Reading the interface of a minibinder against a bacterial amidase

The target is a bacterial N-acetylmuramoyl-L-alanine amidase, or possibly one domain of it: MMNHSKAVLWTVFGLLGWAFVAPTPSYAGQADVVGVEARKSSDATYRFSVTVSHADTGWDHYADAWQVIGPDGAVLGERILAHPHVNEQPFTRSLSGVGIPNGITSVTVRARDLVHGFGGQEIAIDLPEKIGDVATAP

The starting binder has 66 residues: QSYYEMFAEKKAKYPESVQKKISAGEPEFMKNIEKRVKKMGGDSPAARKQVDGDIDSFMKWVAAQW

Backbone model:
């Protein structure tokens, strides 16, 4: 039966051809947080530098904010992203003076776009302990 | 100097064709800037520094499309 050798060749070729998948269509259009830097500025305030990736297309569809979220879901800080970044992806924007009560040791950062809202990749980060210290994630 | 004056000064450095495209996006962009400034507690040297950077980023984006 000559079919066995053909089946083996197809199997190997098929696996190699499909192992390399670009971002899936189900995640297209959502704003992903791909990097976070947190600096402790004072006893209860932080500066965040957040890197976002989103296929911005223009004023009708762009990443328009990122947020620092406490463990209870409270919005501790929000950075308005003032314009589309169609050509500048991924991009980083910062927010100073983010108040985080002592006792909160970890926060989550998420991004929003005009069409899909939240739902892209989020990053949790453990906050730096000493004034002047920096933490990064991932 | 007002935020609109800051915007106008930076826009004037671009070719006229780019300026027209910058002006087309100005209403939406400045609405977001007003929101940002309000969230930072209003006009201040720190807010002006942030707005200055946001204006540069916006105009570079417009210029890169053309």
């Amino acid at each position: 039966m000559m079919n066995h050798s053909k089946a083996v060749l197809w199997t190997v070729f098929g696996l190699l051809g499909w192992a390399f998948v670009a971002p899936t269509p189900s995640y297209a259009g959502q704003a992903d947080v791909v990097g976070v830097e947190a600096r402790k500025s004072s006893d209860a305030t932080y500066r965040f530098s957040v890197t976002v990736s989103h296929a911005d297309t223009g004023w009708d569809h762009y990443a328009d904010a990122w947020q620092v979220i406490g463990p209870d879901g409270a919005v501790l800080g929000e950075r308005i992203l003032a314009h589309p970044h169609v050509n500048e992806q991924p991009f980083t924007r910062s927010l100073s003076g983010v108040g985080i009560p002592n006792g909160i040791t970890s926060v989550t950062v998420r991004a929003r776009d005009l069409v899909h809202g939240f739902g892209g990749q989020e990053i949790a980060i453990d906050l730096p302990e000493k004034i002047g210290d920096v933490a990064t994630a991932p | 100097q007002s935020y609109y004056e800051m915007f106008a000064e930076k826009k004037a450095k671009y070719p006229e064709s780019v300026q027209k495209k910058i002006s087309a996006g100005e209403p939406e962009f400045m609405k977001n800037i007003e929101k940002r400034v309000k969230k930072m507690g209003g006009d201040s040297p720190a807010a002006r520094k942030q707005v200055d950077g946001d204006i540069d980023s916006f105009m570079k984006w417009v210029a890169a499309q053309w």

The site combines target strand residues, including Glu78, Arg79, Ile80 and Arg93, with loops carrying Trp59, Tyr62 and the stretch from Leu81 to Glu88. The binder faces it with its second and third helices. All structures and outcomes here are computed predictions, and none comes from an experiment. Each trial mutates the reference, meaning the best binder so far, which at first is the starting design.

1. Glu28Ile replaces a glutamate on the binder's second helix that rests against target Trp59. Where does this variant stand in predicted binding? Far behind the reference. It cannot be placed on the target with confidence. Isoleucine branches close to the backbone and has no charge, so it may be unable to lie along the tryptophan as the flexible, polar glutamate does.

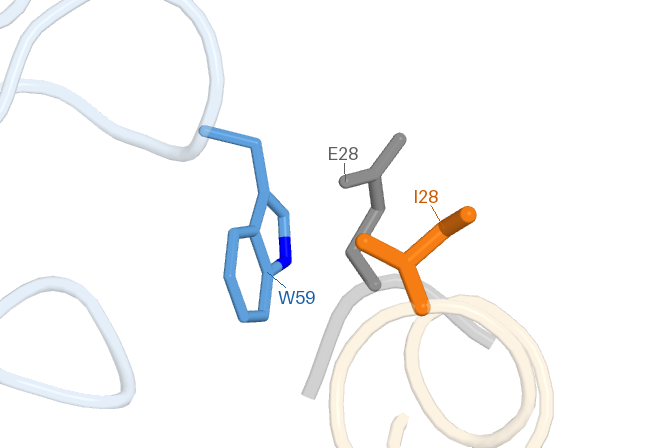
Glu28Ile beside target Trp59, with the old side chain in gray, the new one in orange and the target in blue. Only one of the repeated predictions is pictured each time, with dashes for its possible hydrogen bonds; the text goes by what most predictions agree on, which may be fewer bonds.

2. Gln50Arg+Trp61Lys changes the third helix, where Gln50 grazes target Arg79 and Ser94, and binder Trp61 lies against target Trp59, Pro84 and Val86. Does the pair push predicted affinity up or down? Down, by a lot. No reliable complex emerges. Losing a broad ring could be costly, as could bringing positive charge toward target Arg79, but the trial cannot separate the two.

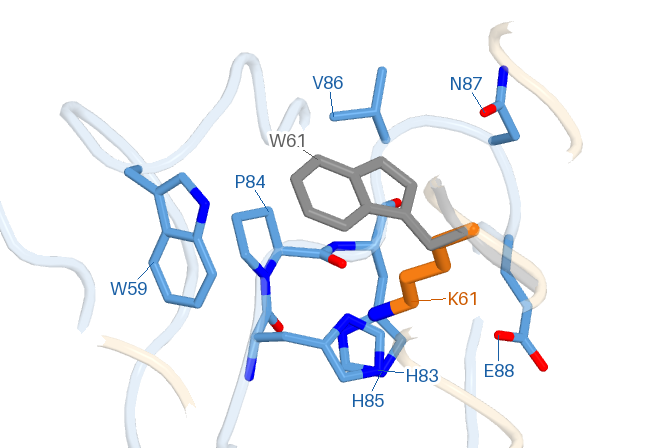
Trp61Lys with target Trp59 and the loop from His83 to Glu88.

3. Ser57Tyr replaces a third-helix serine that hydrogen bonds to target His83 and Arg93 and sits against the histidine. Is the variant expected to bind worse? Yes, much worse. Its position on the target becomes uncertain. Tyrosine keeps a hydroxyl but carries it at the end of a large ring, probably too far out to make the same bonds.

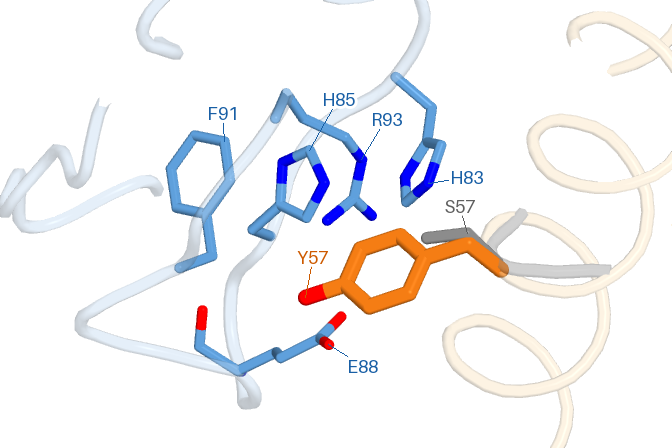
Ser57Tyr among target residues including His83, Glu88 and Arg93.

4. Asn32Ser shortens a second-helix residue that hydrogen bonds to target Tyr62 and the backbone of target Ala82, while also nestling against that alanine. Is it worth synthesizing for tighter binding? No, it is predicted to bind far worse. No convincing bound arrangement appears. Serine is polar too, but it likely lacks the reach to bridge both partners as an amide can.

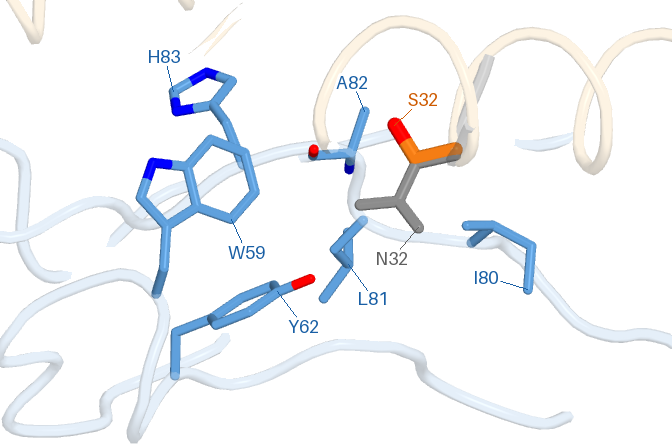
Asn32Ser with nearby target residues, including Tyr62 and Ala82.

5. Asp54Tyr replaces a third-helix aspartate that forms a salt bridge with target Arg79. Would it tighten or loosen the modelled grip? Loosen it greatly. The new contacts cannot be read with confidence. A neutral ring cannot make the salt bridge, which suggests that negative charge matters beside this arginine, though the added bulk may also hurt.

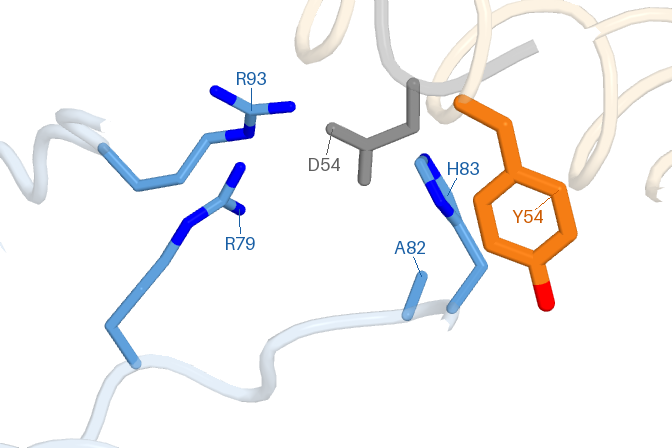
Asp54Tyr with target Arg79, Ala82, His83 and Arg93.

6. Asn32Tyr+Phe58Tyr changes the asparagine bonded to target Tyr62 and Ala82, along with a third-helix phenylalanine that touches target Trp59 and His83 and bonds to the latter through its backbone. Which is predicted to bind more tightly, variant or reference? The reference, by a wide margin. The variant finds no dependable placement. Losing the asparagine could be enough, given trial 4, so the extra hydroxyl at binder position 58 cannot be judged.

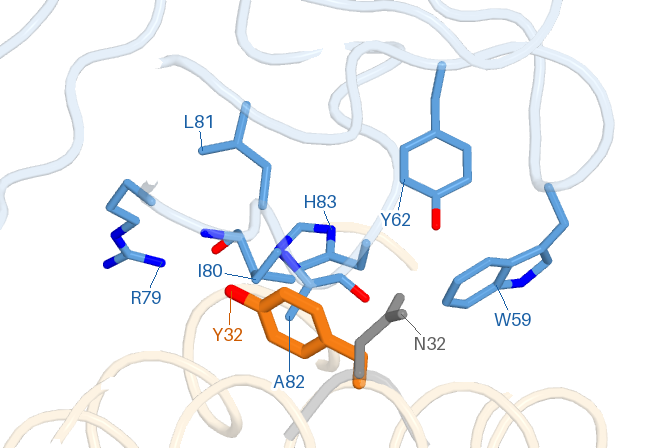
Asn32Tyr with target Trp59, Tyr62 and Arg79 through His83.

7. Gln50Leu swaps the third-helix glutamine that brushes target Arg79 and Ser94 for a nonpolar residue. Where does this leave predicted binding? Probably behind the reference, though with some doubt. The leucine settles against target Arg79. That contact does not explain the apparent decline, but it is a reminder that closer packing need not improve a design.

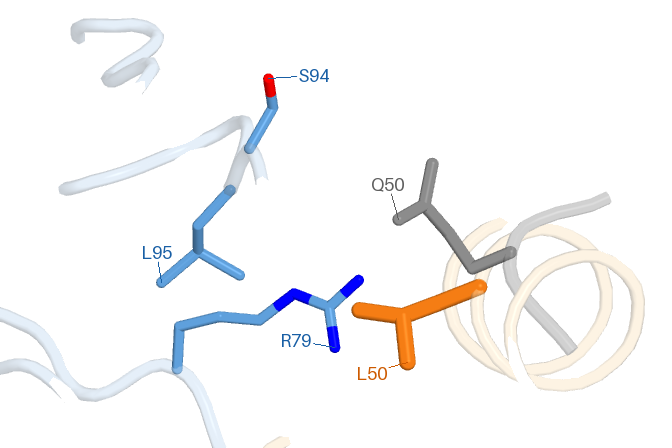
Gln50Leu with target Arg79, Ser94 and Leu95.

8. Phe29Met+Asn32Leu alters two second-helix residues: the phenylalanine pressed against target Trp59, Ala82 and His83, and the asparagine linking target Tyr62 and Ala82. Does computed affinity go up or down? Sharply down. There is no trustworthy complex to inspect. Leucine is close to asparagine in size but cannot make its hydrogen bonds, and methionine lacks a flat aromatic face. Either loss could be responsible.

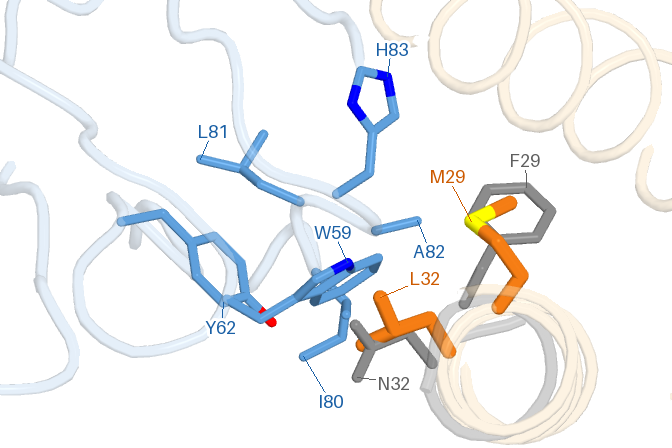
Phe29Met+Asn32Leu with target residues including Trp59, Tyr62, Ala82 and His83.

9. Gly25Gln adds a side chain to the second helix where glycine hardly reaches target Trp59. Is this variant predicted to bind worse? No, better. The glutamine makes a hydrogen bond to that tryptophan, which plausibly explains the gain. Replacing a flexible glycine may also steady the helix. This variant becomes the reference.

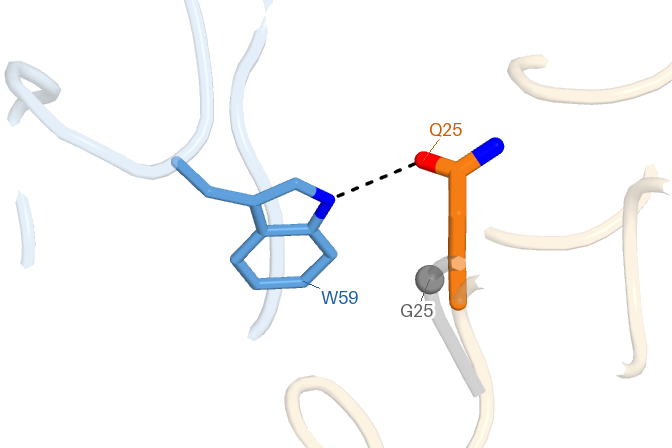
Gly25Gln beside target Trp59.

10. Glu28Asp+Asp54Gly shortens the glutamate lying on target Trp59 and removes the side chain paired with target Arg79. Is this one worth making if the goal is tighter binding? No, its predicted binding is far weaker. It has no well-defined place on the target. Shorter reach at binder position 28, the missing salt bridge and a helix loosened by glycine are all possible causes.

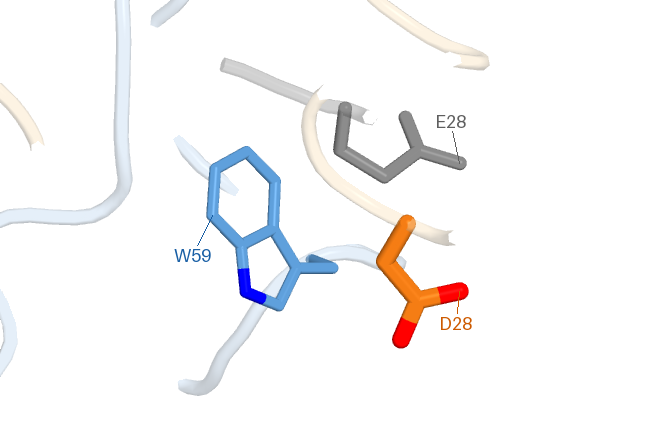
Glu28Asp beside target Trp59.

11. Asn32Trp puts the largest side chain in place of the asparagine that bonds to target Tyr62 and Ala82. Would the predicted grip tighten or loosen? Loosen, and severely. The binding geometry is left unresolved. Tryptophan can donate a hydrogen bond, but its double ring probably cannot fit where a compact amide approaches the target backbone.

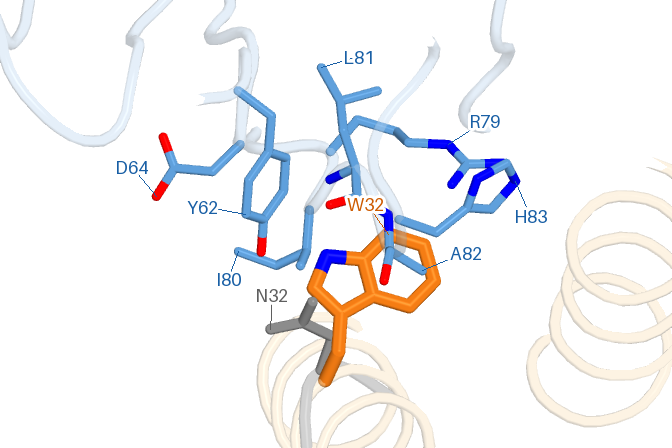
Asn32Trp with target Tyr62, Asp64 and Arg79 through His83.

12. Lys39Val+Trp66Gln replaces a second-helix lysine, salt-bridged to target Glu78, and the binder's terminal tryptophan, which has no lasting target contact. Which should bind more tightly in the model, variant or reference? The variant. The valine lies against target Glu78 and Ile80, and binder Gln25 now also rests on target Trp59. Compact nonpolar contact may be worth more here than a flexible salt bridge, although neither mutation is tested alone. Both pass into the new reference.

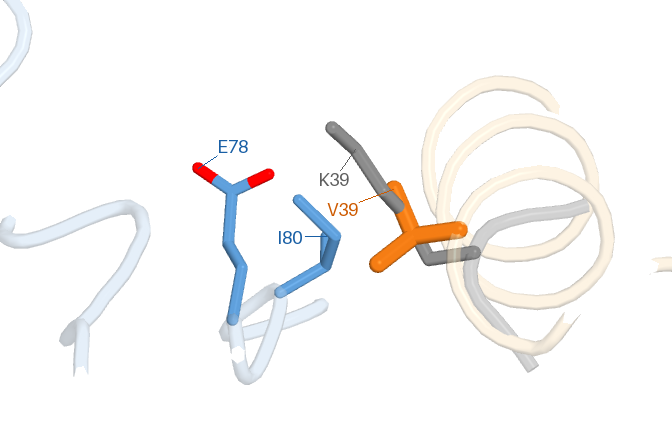
Lys39Val with target Glu78 and Ile80.

13. Glu28Tyr puts an aromatic ring where the second-helix glutamate meets target Trp59. Where does the variant rank in predicted binding? Far behind the reference. The tyrosine still touches the tryptophan, but the binder shifts. Its Asp54 gains contact with target Ala82, its Phe58 meets target Trp59, and its Arg36 moves away from the like charge of target Arg79. However, binder Asn32 loses both its hydrogen bond and its packing with target Ala82, which may outweigh those gains.

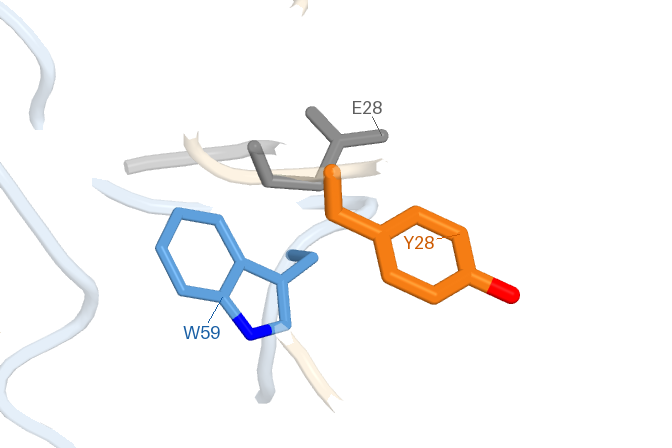
Glu28Tyr beside target Trp59.

14. Asn32Ile places a branched hydrocarbon at the position bonded to target Tyr62 and Ala82. Does expected affinity rise or fall? It falls steeply. No credible docking results. Serine, tryptophan and isoleucine have now each fared badly as single mutations, suggesting that this spot needs both the shape and the hydrogen bonding of asparagine.

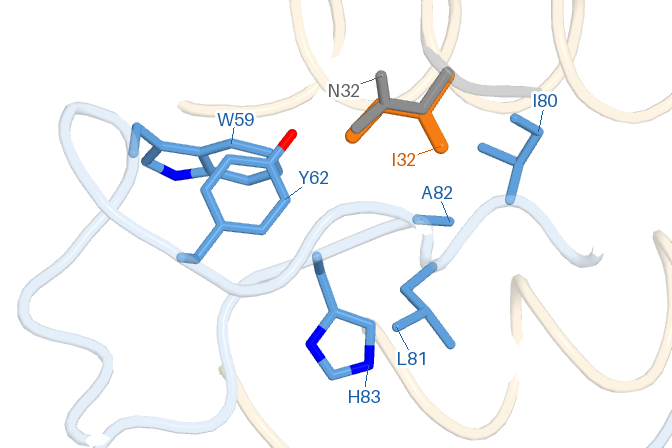
Asn32Ile with target residues including Tyr62, Leu81 and Ala82.

15. Phe58Glu puts an acid in place of the third-helix ring that leans on target His83 in the current reference. Is binding predicted to suffer? Yes, heavily. The model cannot settle where the binder sits. The mutation likely removes useful aromatic contact while placing a charge where it is partly cut off from water.

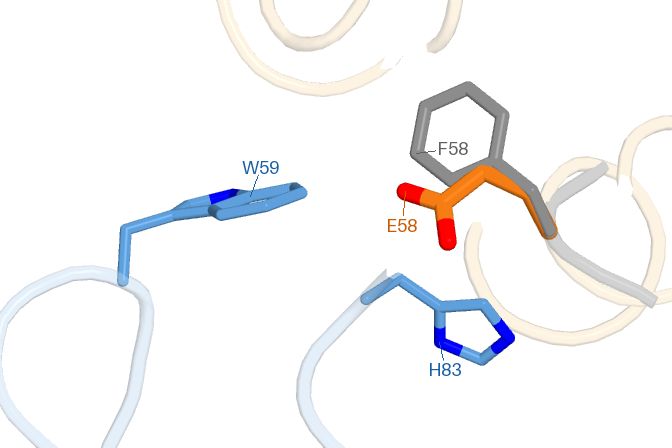
Phe58Glu with target Trp59 and His83.

16. Met6Phe+Asn32Ile changes a first-helix methionine with no persistent target contact, plus the asparagine that bonds to target Tyr62 and Ala82. Does the pair merit synthesis as a tighter binder? No, it is expected to bind much worse. The complex is again uncertain. Asn32Ile alone does similar damage in trial 14, and the phenylalanine shows no sign of compensating.

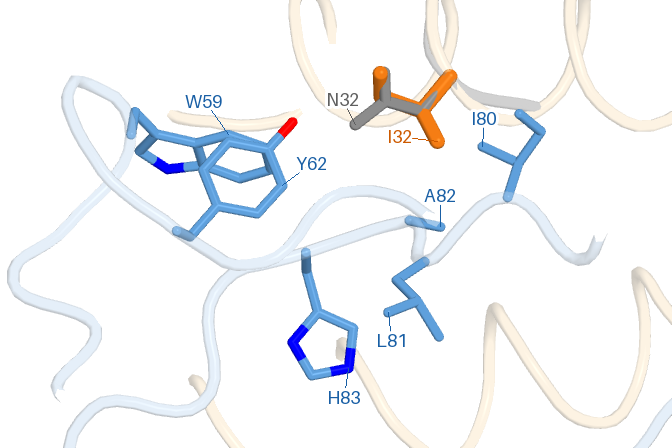
Asn32Ile with target Trp59, Tyr62 and Ile80 through His83.

17. Arg36Met replaces a second-helix arginine that lies against target Arg79 and Ile80, with the two positive charges close together. Would it tighten or loosen the computed grip? Tighten it. Methionine keeps the contact with target Ile80, and relief from charge repulsion is the likely benefit. Elsewhere, binder Lys35 now touches target Ile80, binder Gln50 rests against target Arg79, and binder Asp54 adds a salt bridge to target Arg93. The mutation joins the reference.

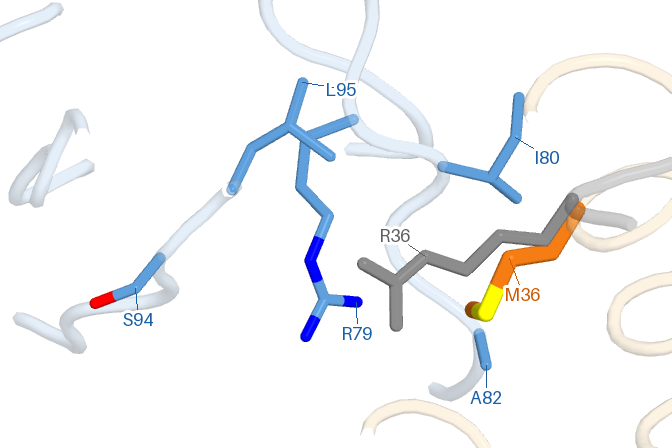
Arg36Met with target residues including Arg79 and Ile80.

18. Val39Thr+Asp54Thr changes the valine touching target Glu78 and Ile80, and the aspartate paired with target Arg79 and Arg93. Which has the tighter predicted binding, variant or reference? The reference, by far. The variant cannot be positioned reliably. Losing two salt bridges is a plausible cause, consistent with the other replacements of binder Asp54, but the added polarity at position 39 may contribute.

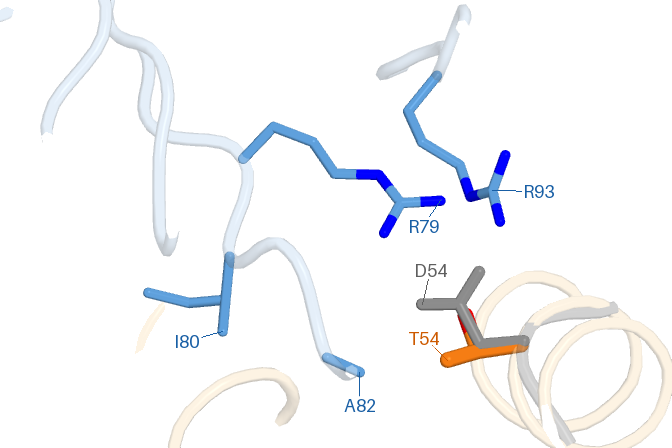
Asp54Thr with target Arg79, Ile80, Ala82 and Arg93.

The best design of the series carries Gly25Gln+Arg36Met+Lys39Val+Trp66Gln. It is predicted to bind far better than the starting design, and its interface is modelled with confidence.

Its sequence is: QSYYEMFAEKKAKYPESVQKKISAQEPEFMKNIEKMVKVMGGDSPAARKQVDGDIDSFMKWVAAQQ

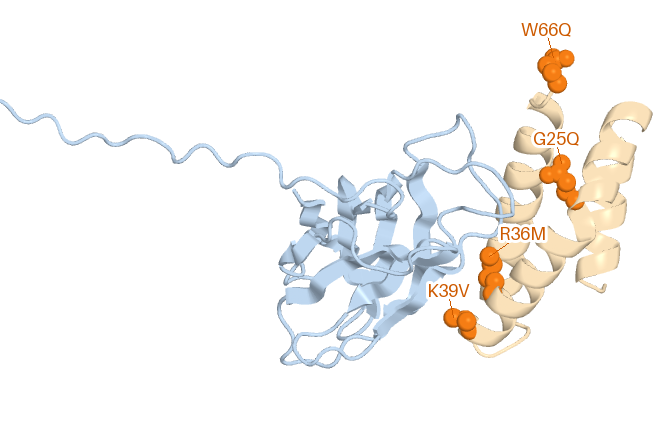
The whole final complex, with the target in pale blue, the binder in pale orange and the side chains that differ from the start as orange spheres.

So what does this target want from a binder? At the center, the predictions favor compact polar side chains with specific partners. Binder Asn32 bridges target Tyr62 and the Ala82 backbone, binder Ser57 bonds to target His83 and Arg93, and binder Asp54 pairs with target Arg79 and Arg93. Every variant that replaces one of these three ranks far lower.

Around target Trp59 and the loop containing His83, the predictions favor keeping the binder's aromatic Phe29, Phe58 and Trp61. The last of these covers target His83, Pro84, Val86 and Glu88 in the best design and hydrogen bonds to the Val86 backbone. The evidence is most direct for binder Phe58, since the other two change only in double mutants. Target Trp59 also appears well served by glutamate at binder position 28 and a hydrogen-bonding glutamine at 25.

Along the target strand from Glu78 to Ile80, the predictions favor nonpolar side chains: methionine at binder position 36 and, less certainly, valine at 39, whose effect is not separated from Trp66Gln. They argue against positive charge beside target Arg79, large rings in place of the small hydrogen-bonding residues, an acid at binder position 58, and isoleucine or tyrosine at 28.